The target is a CAP domain-containing protein from Streptomyces, and the sequence used may be just one domain of it. Its binding site consists mostly of loops, with a few helix and strand residues alongside.

Target sequence: MQQSSPDEILALINAEREKAGCEPLTVDPRLAAAAQAHADDMAANGLTAHTGSDGSSDLARMEKAGYSPAGPSSENVSGPGHQSSKSHVDGWMASTRGHRAAILNCTYKQTGIGTNGEYAVELFAVQSR

The binder was a 125-residue nanobody, starting from this sequence: QVQLVESGGGSVQAGGSLRLSCAASGRTVSKYIMAWFRQAPGKERENVAVIAAKGRVSYYAESVKGRFTISRDNAKNTVYLQMNSLKPEDTAVYYCAAIPGPWDPNSNTVDDSYWGQGTQVTVSS

The two are predicted to dock like this:
Amino acid sequence: MQQSSPDEILALINAEREKAGCEPLTVDPRLAAAAQAHADDMAANGLTAHTGSDGSSDLARMEKAGYSPAGPSSENVSGPGHQSSKSHVDGWMASTRGHRAAILNCTYKQTGIGTNGEYAVELFAVQSR
Amino acid sequence: QVQLVESGGGSVQAGGSLRLSCAASGRTVSKYIMAWFRQAPGKERENVAVIAAKGRVSYYAESVKGRFTISRDNAKNTVYLQMNSLKPEDTAVYYCAAIPGPWDPNSNTVDDSYWGQGTQVTVSS
């Protein structure tokens, strides 16, 4: 049974952004592909981390997907203990370690989200070069 | 409520070997990233090795690569550190940690981790 989805996470994230006065994020398919690949990697290894099992950074994964951030970018990751889209988003919003700050950063315009079981990844960017 | 108890420490001559165990209780740690840290007197605690929930090793400190091996047995709820070719510089209290949240290889600090009480390793020349 699928317990979380990228579309539901996006809707929840954009609801939080609206409360903060930010414009909604739009999905870029390259960011979505990079986020999904990393979610799959985290689930396959049981490792909640920004560094992929091959040593890749979030930026490297975006570049591999054909997305070259022209400005700031960031990544939120989530792992075991979250079994729904809302749980992932609530966890990020409760964080003081940069996860909430990324969601509420109004300069971001584009996003990509991936999920696999209890693992989720959201990438944030302004635009691609 | 995870409780971690390290064992297997002791005194050994340089060049010798020790195997540390970290037994977890209270709940299974099979979904957690597990790590070993060490702290020598007067020094900051340092990350020694990290192993992902499904058994892939994610990190060794440069000072221990090729000499130390981290492993886990999820059926026994236990993590191990095999320490070979020990040097006096390896003398420290070794701590096991269970890491529920994100881990970053560039950080030696892990918030919201569960820690054991430590086991002493002393390596004499």

Residues are numbered sequentially along each chain, without an antibody numbering scheme. Every complex described here was modeled, and every binding outcome is a prediction rather than a measurement.

The site centered on the target's G46–S53 loop and the helix end before it. The binder's CDR2 and CDR3 gripped this stretch through backbone hydrogen bonds, while CDR1 reached the target's L47, P80 and E118.

## Mutant 1: V57I

The binder's V57, in CDR2, had no lasting contact with the target. For V57I, we'd expect binding on par with the running best's. The slightly larger isoleucine found no steady partner either, and the starting design was kept.

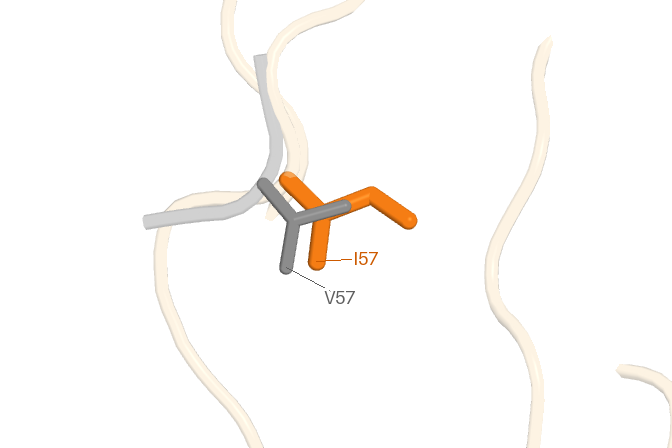
V57I is shown with the old side chain gray and the new one orange; target residues, blue in these close-ups, are too distant to be drawn here. Each close-up shows one of several predicted models, with close polar atoms joined by dashes; only those that persist from model to model count as bonds in the text.

## Mutant 2: A52S/K54I/W103Y

In CDR2, A52 rested against the target's L47, and K54 hydrogen-bonded to the backbone of A43 and N45. In CDR3, W103 paired backbones with the target's T48. After A52S/K54I/W103Y, the predicted interface was far less stable. No reliable binding arrangement emerged, so the damage could not be traced to any one change.

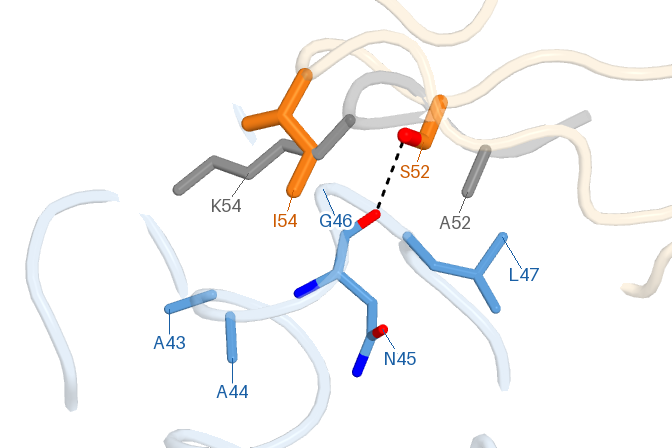
K54I and A52S are shown beside target residues A43 through L47.

## Mutant 3: V57I/P102E

V57I returned alongside a change at CDR3's P102, which lay against the target's T48 and V77. This mutant was predicted to bind more strongly than the running best, and both changes were carried forward.

E102 kept the proline's packing and added hydrogen bonds to the target's H50 and H99. Since I57 still made no steady contact and had been neutral alone, the glutamate probably supplied the gain. Its methylenes can cover nonpolar surface while its carboxylate accepts hydrogen bonds from histidines.

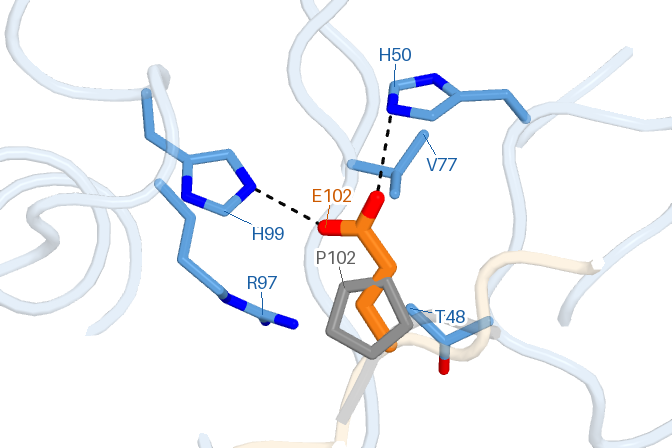
P102E is shown among target residues T48, H50, V77, R97 and H99.

## Mutant 4: E102P/W103F

These changes replaced the histidine-binding E102 and its neighbor W103, the backbone partner of the target's T48. We'd expect this mutant to bind far more weakly than the running best. It could not be placed on the target with confidence. Losing the carboxylate likely hurt, though the smaller ring at 103 may have contributed.

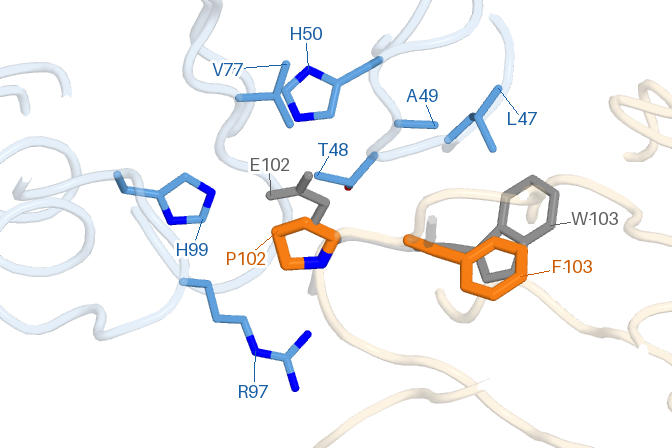
E102P and W103F are shown with target residues including T48, H50, V77 and H99.

## Mutant 5: A52G/D111V

The binder's A52 sat against the target's L47, while D111 in CDR3 only grazed the target's R97. After A52G/D111V, the modeled interface was less stable.

G52 scarcely reached target residues N45 through L47, and the binder's K54 lost its backbone bond to N45, while R56 came off the target's S53. In CDR3, V111 settled against R97 and D104 gained contacts with the target's A49, H50 and T51. Loosening CDR2 may have outweighed those gains, but the changes were not tested separately.

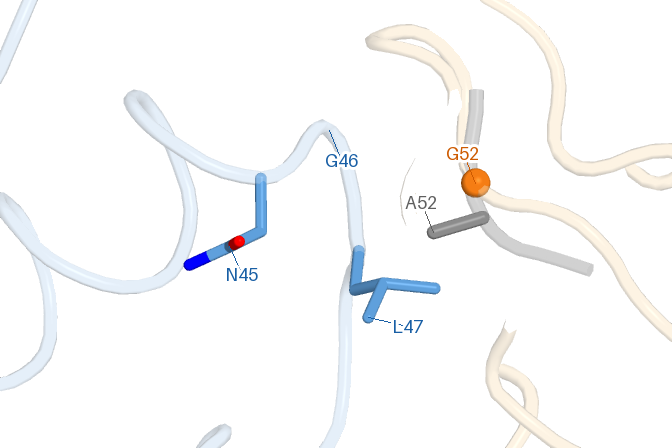
A52G is shown next to target residues N45, G46 and L47.

## Mutant 6: I33P/A52G/E102D

CDR1's I33 and CDR2's A52 both touched the target's L47, and E102 reached its histidines. The mutant was predicted to bind far less strongly than the running best, and gave no trustworthy complex. Proline restricts the backbone, glycine loosens it and aspartate shortens the acid's reach; any of these could have mattered.

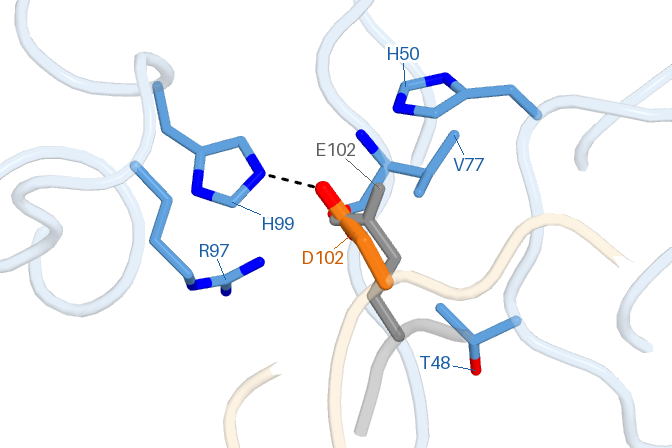
E102D is shown with target residues T48, H50, V77, R97 and H99.

## Mutant 7: S58G/G101I

In the running best, CDR2's S58 contacted the target's L47, and CDR3's G101 brushed its T48. For S58G/G101I, we'd expect much weaker binding. The binder's placement was uncertain, so crowding by a branched side chain at 101 is only a guess at the cause.

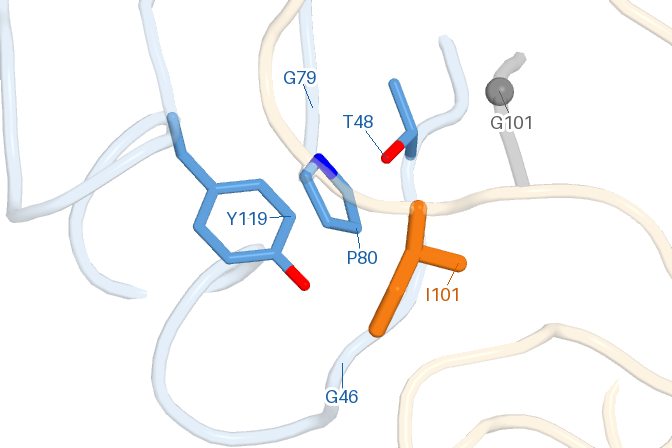
G101I is laid onto the earlier design's pose, near target residues G46, T48, G79, P80 and Y119.

## Mutant 8: S58Y/E102N

These changes altered S58, on the target's L47, and E102, the partner of its H50 and H99. The resulting interface was predicted to be far less stable, with no well-defined complex to inspect. Asparagine lacks glutamate's charge and length, while tyrosine needs much more room than serine, so either could have been responsible.

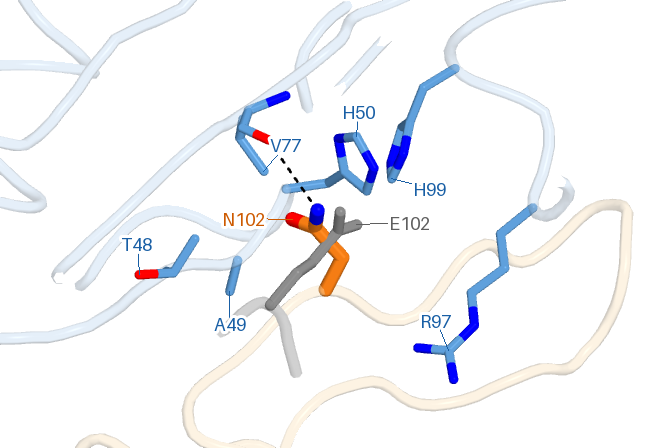
E102N is shown with target residues including T48, H50, V77 and H99.

## Mutant 9: I33M

The binder's I33 leaned on the target's L47. With methionine there, the nanobody was predicted to bind more strongly, and it became the running best.

M33 touched both L47 and T48, probably because its longer, unbranched chain could follow the target loop farther. Elsewhere, the binder's I57 now met the target's N45 and S53, and P105 met T51. The binder's K54 gave up its bond to A43, and R56 its packing on S53.

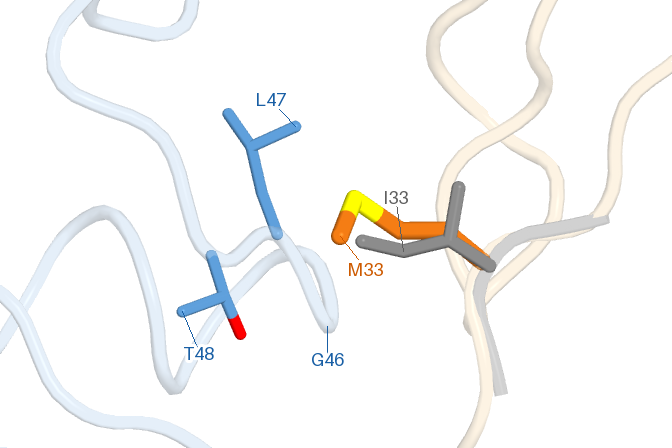
I33M is shown against target residues G46, L47 and T48.

## Mutant 10: Y32R/Y59F/P100M

Y32 in CDR1 had no steady partner, Y59 in CDR2 lay on the target's L47, and P100 in CDR3 skimmed its P80. We'd expect this mutant to bind more strongly than the running best, and all three changes were kept.

R32 hydrogen-bonded to the P80 backbone, and F59 covered the target's T51 as well as L47, although the binder's P105 left T51. M100 made no lasting contact. Arginine's reach and phenylalanine's nonpolar ring are both plausible contributors, but neither was isolated.

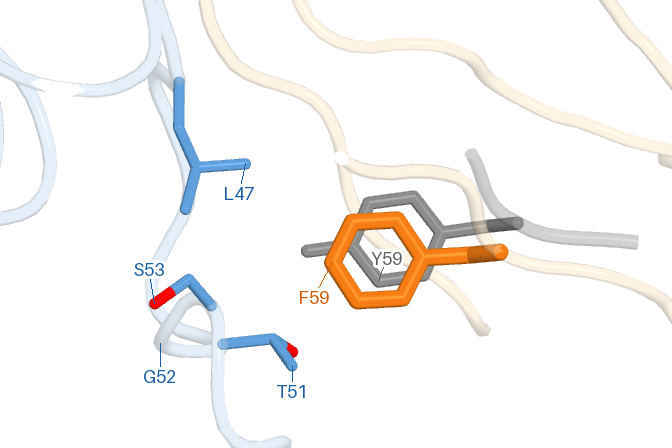
Y59F is shown beside target residues L47, T51, G52 and S53.

## Mutant 11: K31W/A53Q/D111E

CDR1's K31 lay along the target's P80 and formed a salt bridge with E118. CDR2's A53 paired backbones with the target's G46, and D111 lightly touched its R97. After these changes, the computed interface was far less stable, and no dependable arrangement was found. Tryptophan cannot make the salt bridge, and glutamine may have crowded the close approach to G46.

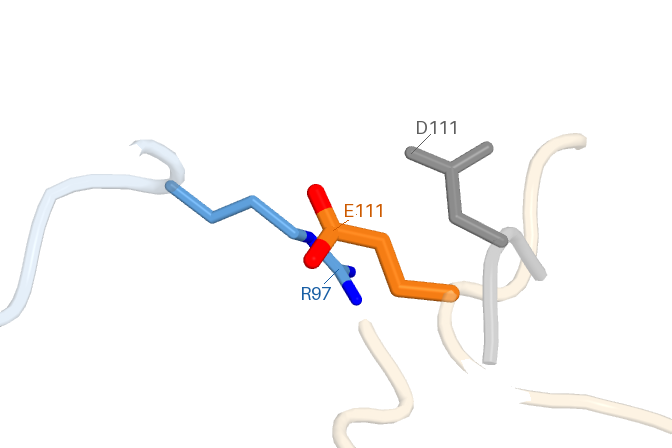
D111E is laid onto the earlier design's pose, beside the target's R97.

## Mutant 12: E102P/W103F

This pair was tried again on the newer running best, where E102 still bonded to the target's histidines and W103 to its T48. The mutant was predicted to bind less strongly, though the drop was milder than in mutant 4.

This time the complex was interpretable. F103 preserved the backbone bond, while P102 touched the target's T48, V77 and H99 without hydrogen bonding. That pointed again to the carboxylate, without ruling out a role for the tryptophan ring.

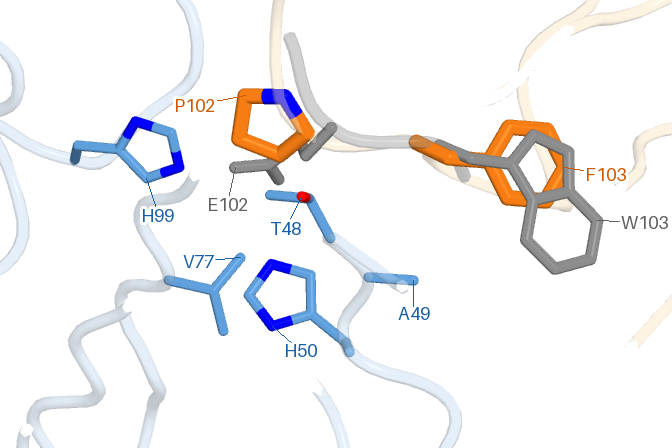
E102P and W103F are shown with target residues T48, A49, H50, V77 and H99.

## Mutant 13: K31L/R32Y/F59L

The binder's K31 engaged the target's E118 and P80, R32 bonded to the P80 backbone, and F59 covered L47 and T51. For K31L/R32Y/F59L, we'd expect far weaker binding than the running best's.

L31 lost the salt bridge and hardly reached P80, and Y32 had no stable contact, whereas L59 retained phenylalanine's partners. The lost polar contacts in CDR1 seemed the likeliest cause, although leucine may also have packed less well at 59.

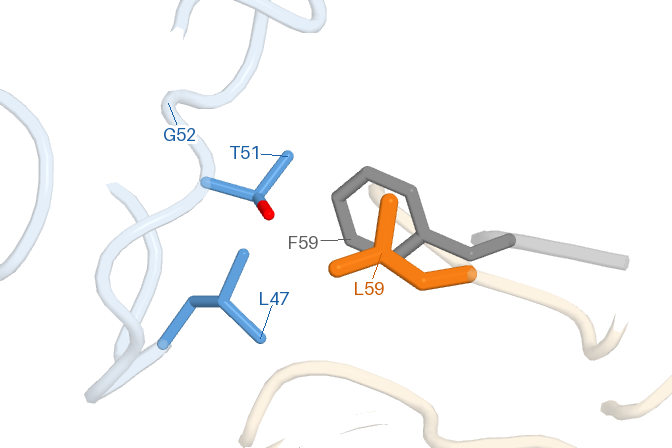
F59L is shown near target residues L47, T51 and G52.

## Mutant 14: F59M

The binder's F59 spanned the target's L47 and T51. After F59M alone, the modeled interface was less stable. M59 kept T51 but lost L47, suggesting that a flexible chain covered this patch less effectively than a broad ring.

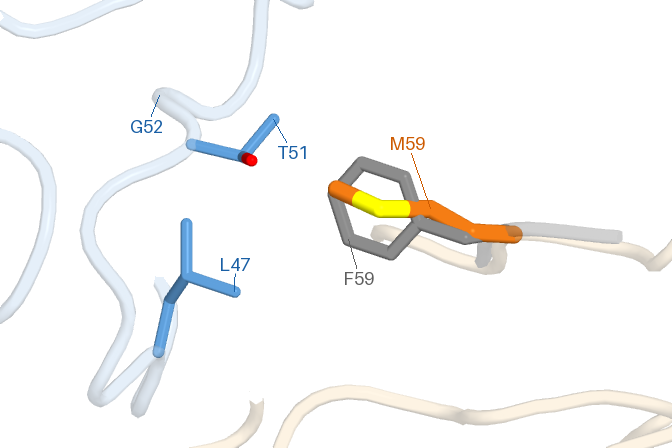
F59M is shown near target residues L47, T51 and G52.

## Mutant 15: M33F/G101T/W103L

All three binder positions bordered the target's T48: M33 lay against it and L47, G101 grazed it, and W103 bonded to its backbone. The mutant was predicted to bind far less strongly than the running best. Without a credible complex, there were no contacts to explain the loss.

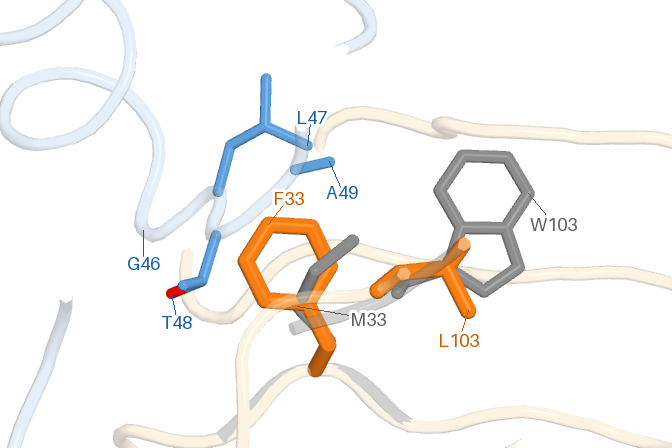
M33F and W103L are laid onto the earlier design's pose, beside target residues G46 through A49.

## The overall best design

Mutant 10 was the overall best, carrying Y32R/I33M/V57I/Y59F/P100M/P102E. It was predicted to bind far better than the starting design, with a confidently modeled interface.

Final sequence: QVQLVESGGGSVQAGGSLRLSCAASGRTVSKRMMAWFRQAPGKERENVAVIAAKGRISFYAESVKGRFTISRDNAKNTVYLQMNSLKPEDTAVYYCAAIMGEWDPNSNTVDDSYWGQGTQVTVSS

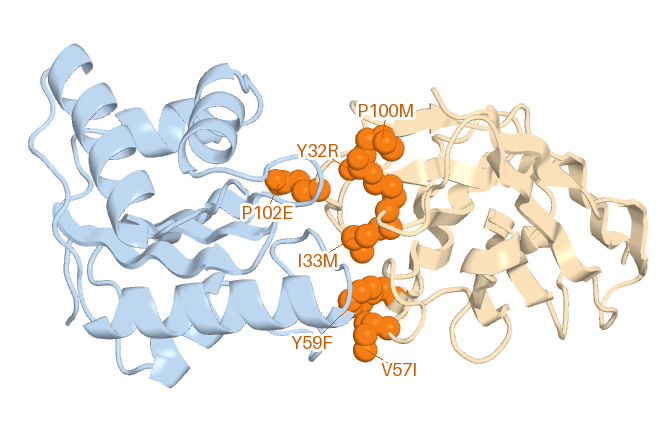
The final complex is shown with the target pale blue, the binder pale orange and side chains that differ from the start as orange spheres.

## What this target wants

The predictions favored a binder that follows the backbone of the target's N45, G46 and T48, using binder positions 54, 53 and 103, and surrounds L47 with nonpolar side chains. Methionine was preferred to isoleucine at binder position 33, and phenylalanine to methionine at 59, with a small alanine retained at 52.

Around that core, they favored long polar side chains: glutamate at 102 for the target's H50 and H99 and, less certainly, lysine at 31 for E118 and arginine at 32 for the P80 backbone. The binder's I57 and M100 were carried along without evidence of an independent benefit.

The predictions argued against giving up the glutamate, the CDR1 charges or the ring at 59. Adding bulk at binder positions 53 or 101, or replacing A52, K54, S58 or W103, also appeared only in poorer designs, but always alongside other changes, so those cautions remain tentative.